The target is a TetR/AcrR family transcriptional regulator from Bacillus: MTKQLTRERIIQAALNLFKEKGFTAASTREIAEKAGVNHLTLFRHFGNKKNLFRESVIQHVTTDDFIRGLEEHLTGNLLADLTLIAETYFEENLEKDSVFWVYFRESTQDSGISELIMEIPRRLNRFLASYLAKHHNRQNISKERFCILSSMFFGLLNQYIMFHHLPAFKEAFYDQPEDYIEECVELFHARLEKEVLS

We start from this 81-residue minibinder: SEKEKRRKITKILREAILEIRDNFKNNDEDIKKFVKRILKDPDITPKVVARVVKFVGRYDPQVGKRVLFHFSEAAPHLAAL

Modelled complex:
Amino acid sequence: MTKQLTRERIIQAALNLFKEKGFTAASTREIAEKAGVNHLTLFRHFGNKKNLFRESVIQHVTTDDFIRGLEEHLTGNLLADLTLIAETYFEENLEKDSVFWVYFRESTQDSGISELIMEIPRRLNRFLASYLAKHHNRQNISKERFCILSSMFFGLLNQYIMFHHLPAFKEAFYDQPEDYIEECVELFHARLEKEVLS
Amino acid sequence: SEKEKRRKITKILREAILEIRDNFKNNDEDIKKFVKRILKDPDITPKVVARVVKFVGRYDPQVGKRVLFHFSEAAPHLAAL
Repeated sequence: MTKQLTRERIIQAALNLFKEKGFTAASTREIAEKAGVNHLTLFRHFGNKKNLFRESVIQHVTTDDFIRGLEEHLTGNLLADLTLIAETYFEENLEKDSVFWVYFRESTQDSGISELIMEIPRRLNRFLASYLAKHHNRQNISKERFCILSSMFFGLLNQYIMFHHLPAFKEAFYDQPEDYIEECVELFHARLEKEVLS
Repeated sequence: SEKEKRRKITKILREAILEIRDNFKNNDEDIKKFVKRILKDPDITPKVVARVVKFVGRYDPQVGKRVLFHFSEAAPHLAAL
């Protein structure tokens, strides 16, 4: 087994277990077992559980793979690009076994990894704000304002994800994720088209 | 299954972007190939077709109409929207 293939197997096993159990309950011994490696091999590759969490959850899923996959397909057409970003975000996060629930669980717990999990929203916010500044910059828009707008866009998506899994929500609301995305995209696009006037 | 359906949709949208960028504007044969490739998946529904057509139309309304036409020619039951 090459070192890179072994490393990738450990990352994937860790990602799956962290998504299922969260940081505290996930055992590195169980991760090693699921990856088909001994415990020493895991620690040789990653050093400790916190670094394994960073490499598997923070860097692998939410920043490097997500952003890189999107950047190859963004065209500068705001409506199409925002739609693809939202659809991809829901693909990654709408289901119960998603990284969103690791983020949500850890953000409400005193688990000692708060600074690590804040890297997720920071990286996503920086990505979208940079995209907007690069492709849709209007007169008198600061980078700080693009950061606010970007956090609001993901905030709309996160609210849907959070409520989507509540049983009362499914019964109380007509809601199709594609319709929600459409409205989010239209609202955000309309806001960006007006900013020149303020 | 819902995750798998969503992954299929994002893959189709990404493919559509690449085709629009490189091929679709001036070449109906490439649009026809794109439509046929999508229709190879037996799980494609009228809702998915509508989403693809709408997505492409947001980029270029005339290309969106041509994509709809080729869907309606190859699979009329899916293009009813």

The site is mostly helical and rich in acid. Binder helix 1 runs past target H73, L84, E87 and E91, while helix 3 faces target L79, A80 and T83 and the glutamates E178, E182 and E186. Every structure and binding effect here is predicted by computer; none has been measured. Mutations are always in the binder, and each mutant is compared with the template, our best design so far.

We begin with E2Q+K47H. E2 only grazes target E95, while K47 hydrogen-bonds to Q176 and forms a salt bridge with E178. The modelled interface is essentially unchanged, so we keep the template. Q2 still grazes E95 and H47 just reaches E178, which suggests the lysine's bonds are dispensable.

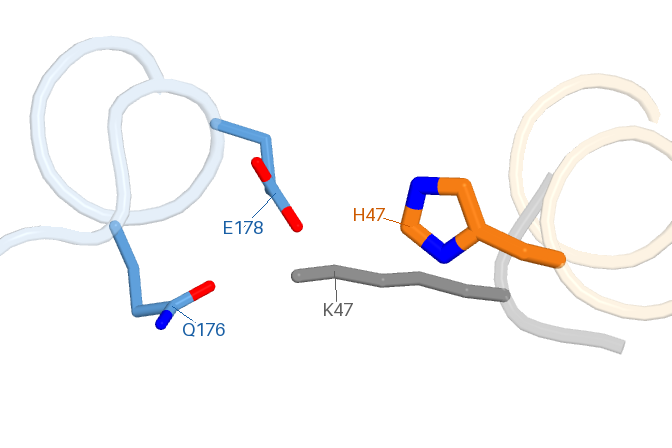
K47H beside target Q176 and E178, with the old side chain gray, the new one orange and target residues blue. These views use one predicted model apiece and draw its polar contacts as dashes; a bond that most other predictions lack is treated as absent in the text.

R14K alters an arginine that lies against target H73 and L84 and hydrogen-bonds to T88. Predicted binding holds level, and the template stays. Lysine keeps the packing without the hydrogen bond, so a long, positive side chain seems sufficient.

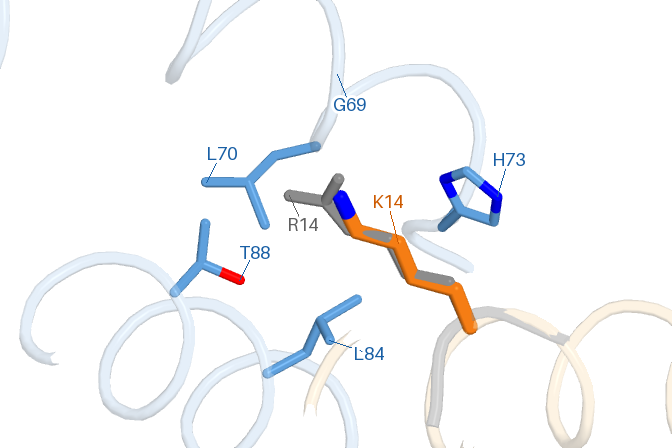
R14K with target H73, L84 and T88.

In L13M+K54R, the leucine rests on target E87 and the lysine pairs with E182. The modelled interface is about as good as before, and neither mutation is kept. M13 and R54 retain those partners, as we might expect from swaps that conserve the chemistry.

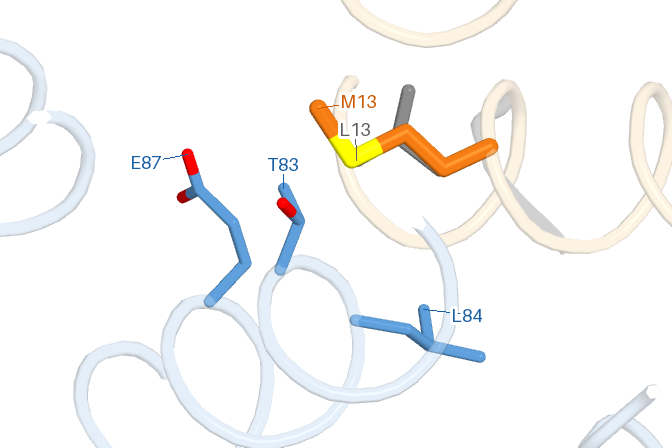
L13M with target T83, L84 and E87.

Now E2Q+R58Y. E2 is at the fringe, whereas R58 touches target L79, hydrogen-bonds to T83 and forms salt bridges with E182 and E186. This mutant is expected to be a much stronger binder and becomes the template. Y58 packs against L79 and A80 and makes a backbone hydrogen bond with N77; binder Y59 also reaches A80. Since E2Q appeared earlier without benefit, the likelier cause is the ring covering this nonpolar patch, though we never see R58Y alone.

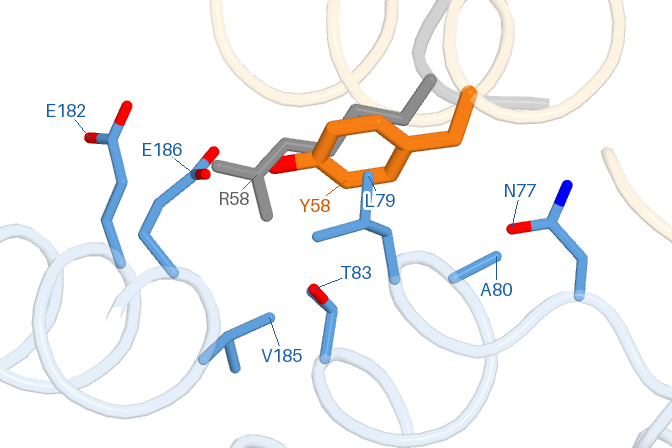
R58Y with target N77, L79, A80, E182 and E186.

L13T changes a leucine that now only brushes target L84 and E87. The modelled interface deteriorates sharply, and no reliable binding pose emerges. Such light contacts hardly explain that; perhaps short, polar threonine supports helix 1 less well than leucine or methionine.

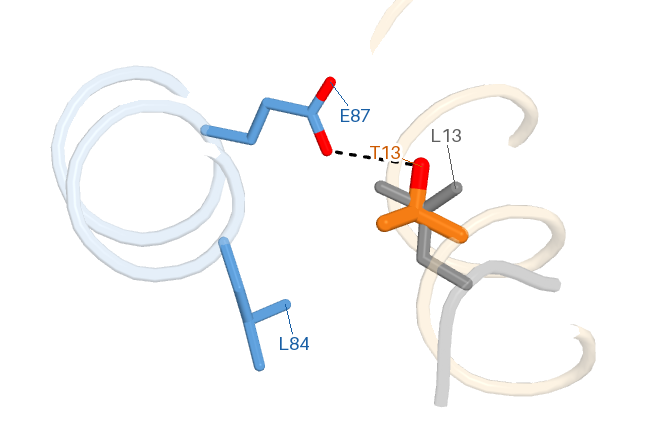
L13T with target L84 and E87.

R6N+F55K involves both helices: R6 lies across target F90, E91 and L94, and F55 sits on A80 and T83. We expect a far weaker binder, and the model cannot place it with confidence. Either shortening R6 or putting a charge in place of F55 could be responsible.

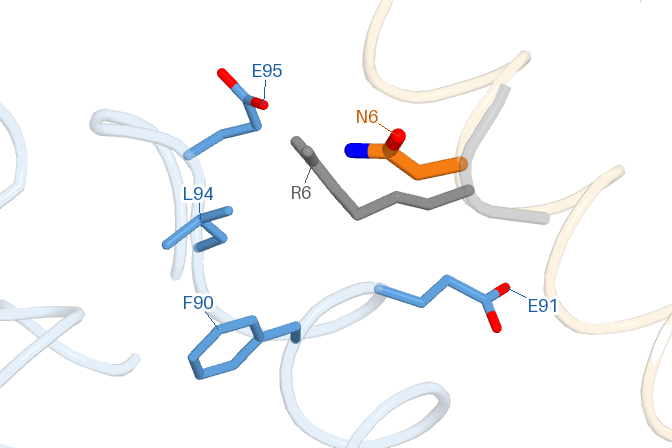
R6N, laid onto the template's pose, with target F90, E91 and L94.

Take I17Q+F55L, where I17 touches target H73 and F55 covers A80 and T83. The modelled interface deteriorates badly. Q17 hydrogen-bonds to D81 and the H73 backbone, but L55 retains only A80, and binder T10 loses its hold on E87 and E91. The new polar bonds apparently cannot offset the losses, though we cannot divide the blame.

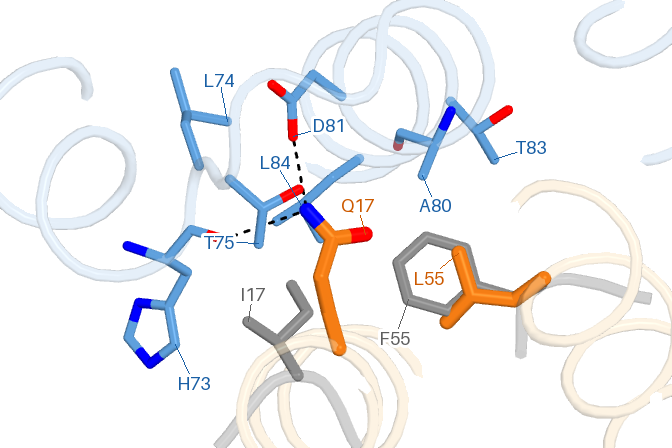
I17Q+F55L with target H73, A80, D81 and T83.

With K3R+R51E, we change a lysine skimming target E91, E92 and E95, and an arginine that pairs with E87 and leans on E178. The prediction is a weaker binder. R3 gains a salt bridge with D97 but approaches the positive K19, and E51 sits by E87 and E178. Repulsion among those glutamates is a plausible cause.

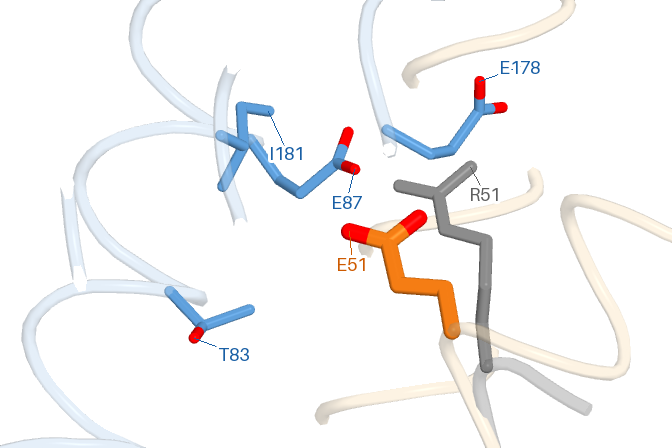
R51E with target E87 and E178.

Next is I9D+R21Y. I9 scarcely meets target E87, and R21 hydrogen-bonds to the E72 backbone. The modelled interface deteriorates severely, leaving no dependable pose. Aspartate may be repelled by E87, and tyrosine may not replace the arginine's bond; the two effects are inseparable here.

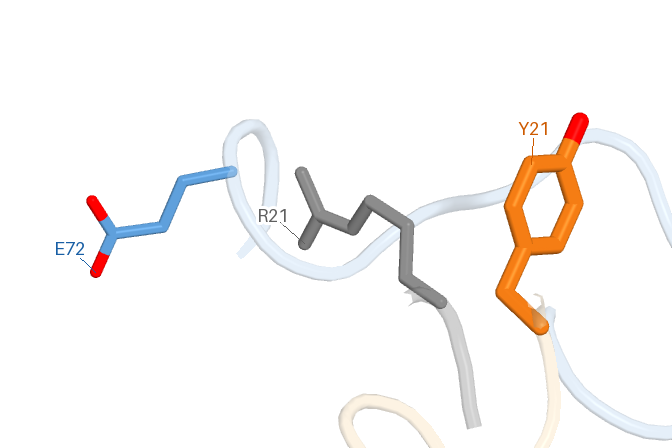
R21Y with target E72.

I9S changes that isoleucine at the edge of target E87 on its own. This is expected to be a much weaker binder. Serine still grazes E87, but neighboring T10 loses its hydrogen bond to E91. Bulk at position 9 may help seat the helix.

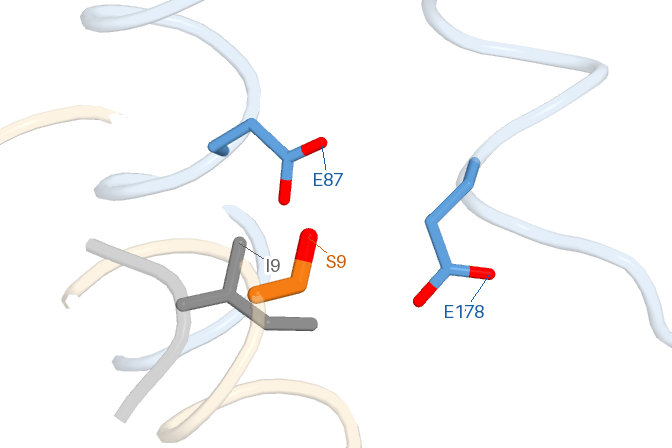
I9S with target E87 and E178.

F55L+Y58R replaces the rings on target A80 and T83 and on N77, L79 and A80, respectively. The modelled interface deteriorates greatly, with no trustworthy pose. The starting design docked with R58, so losing F55 probably adds to the cost of reversing the earlier mutation.

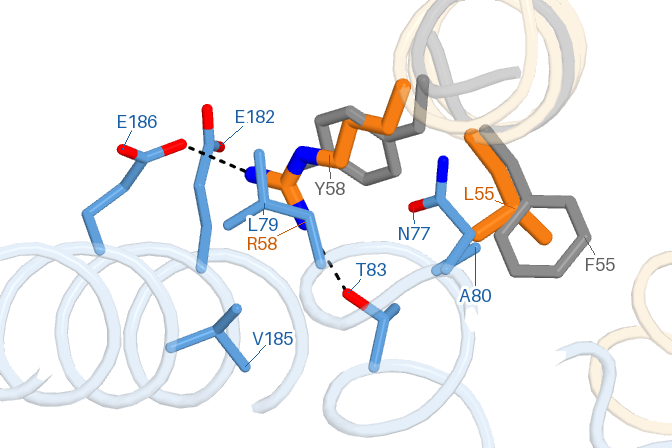
F55L+Y58R with target N77, L79, A80, T83 and E182.

What about F55K alone, at the contact with target A80 and T83? We again expect a far weaker binder, with no convincing placement. This mutation is therefore enough to do the damage, probably because a flexible, charged chain cannot cover the patch as a flat ring does.

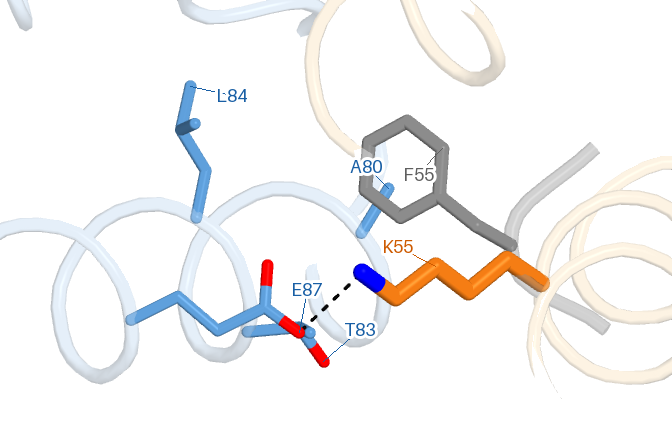
F55K with target A80, T83 and L84.

R14L returns to the arginine touching target H73, L84 and T88. Here the modelled interface deteriorates markedly. Leucine still packs against H73 and L84, but binder I17 and L18 slip off H73, and T10 off E87. Lysine managed without the T88 bond, so the missing ingredient is probably length or charge.

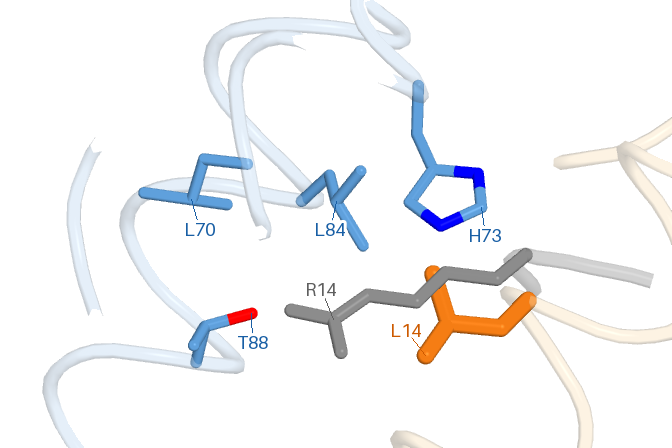
R14L with target H73, L84 and T88.

In R6N+Y59R, R6 starts on target F90, E91 and L94, while Y59 contacts T75, N77 and A80 and hydrogen-bonds to T75. The mutant is expected to be a much weaker binder, and its pose is unresolved. Both mutations could disrupt nonpolar packing, and neither is tested alone.

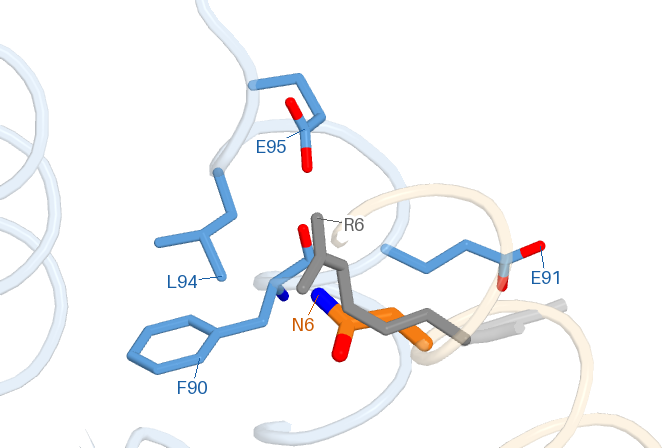
R6N with target F90, E91 and L94.

K3E reverses a charge lightly touching target E91, E92 and E95. The modelled interface deteriorates. E3 settles against E95, and binder R6 loses F90. An extra acid probably sits poorly among these glutamates.

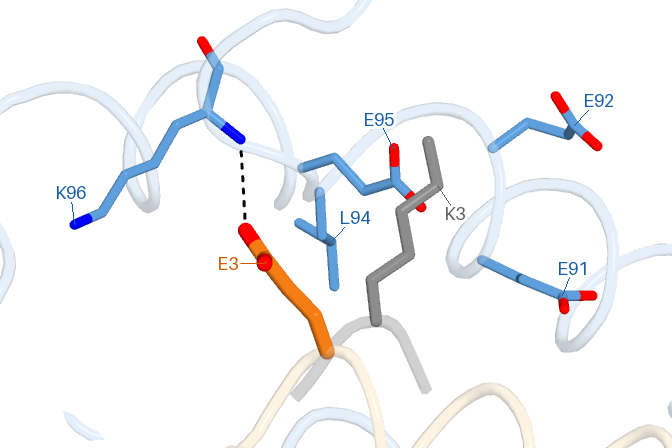
K3E with target E91, E92 and E95.

I9Y revisits the isoleucine that just reaches target E87. This is expected to be a stronger binder, and we adopt it as the template. The ring packs against E87, while binder R51 moves its salt bridge from E87 to D179. Together with the serine result, this suggests that position 9 rewards size.

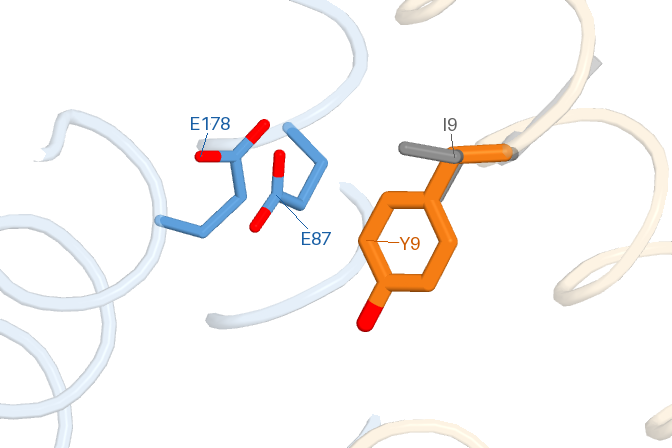
I9Y with target E87 and E178.

Then K47Q+Y59M. K47 now only skims target Q176 and D179, and Y59 rests on T75, N77 and A80. The modelled interface improves, and both mutations enter the template. Q47 has no lasting target contact, M59 keeps A80, and binder I17 gains T75. Methionine may leave room for that packing, but the credit belongs to the pair.

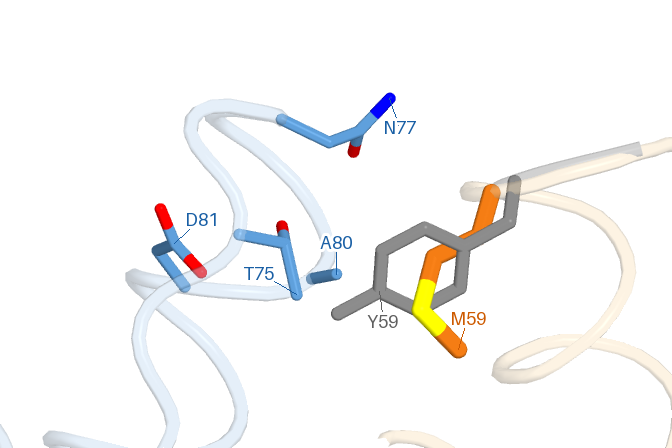
Y59M with target T75, N77 and A80.

That gives our best design, E2Q+I9Y+K47Q+R58Y+Y59M, expected to be a far stronger binder than the start, with a confidently modelled interface: SQKEKRRKYTKILREAILEIRDNFKNNDEDIKKFVKRILKDPDITPQVVARVVKFVGYMDPQVGKRVLFHFSEAAPHLAAL

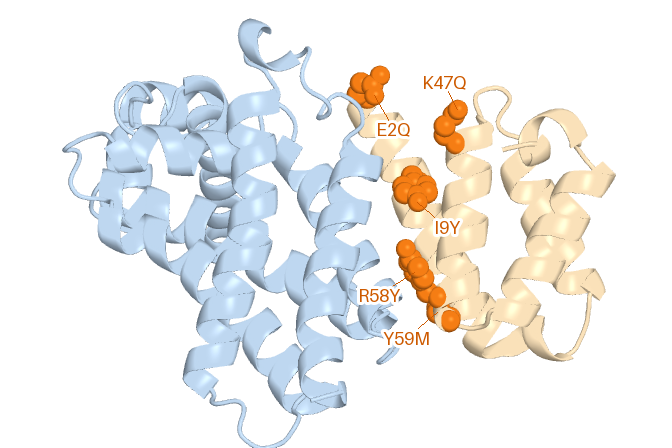
The final complex, with the target pale blue, the binder pale orange and side chains that differ from the start as orange spheres.

So what does this target want? On helix 3, the predictions favor nonpolar cover for target L79, A80 and T83: aromatic rings at binder positions 55 and 58, with methionine fitting at 59. Beside them, positive residues at 51 and 54 suit target D179, E182 and E186, while position 47 needs no charge.

On helix 1, they favor a large side chain at 9 against target E87, leucine or methionine at 13, and arginine or lysine at 14 over H73 and L84. The best design also retains R6 on target F90, T10 bonded to E91, and I17 and L18 on H73, although none of these is tested alone.

The predictions argue against small polar residues at 9 or 13, leucine at 14, lysine at 55, and acid at 3 or, less certainly, 51. Even on this acidic surface, they suggest that well-placed packing can be worth more than another salt bridge.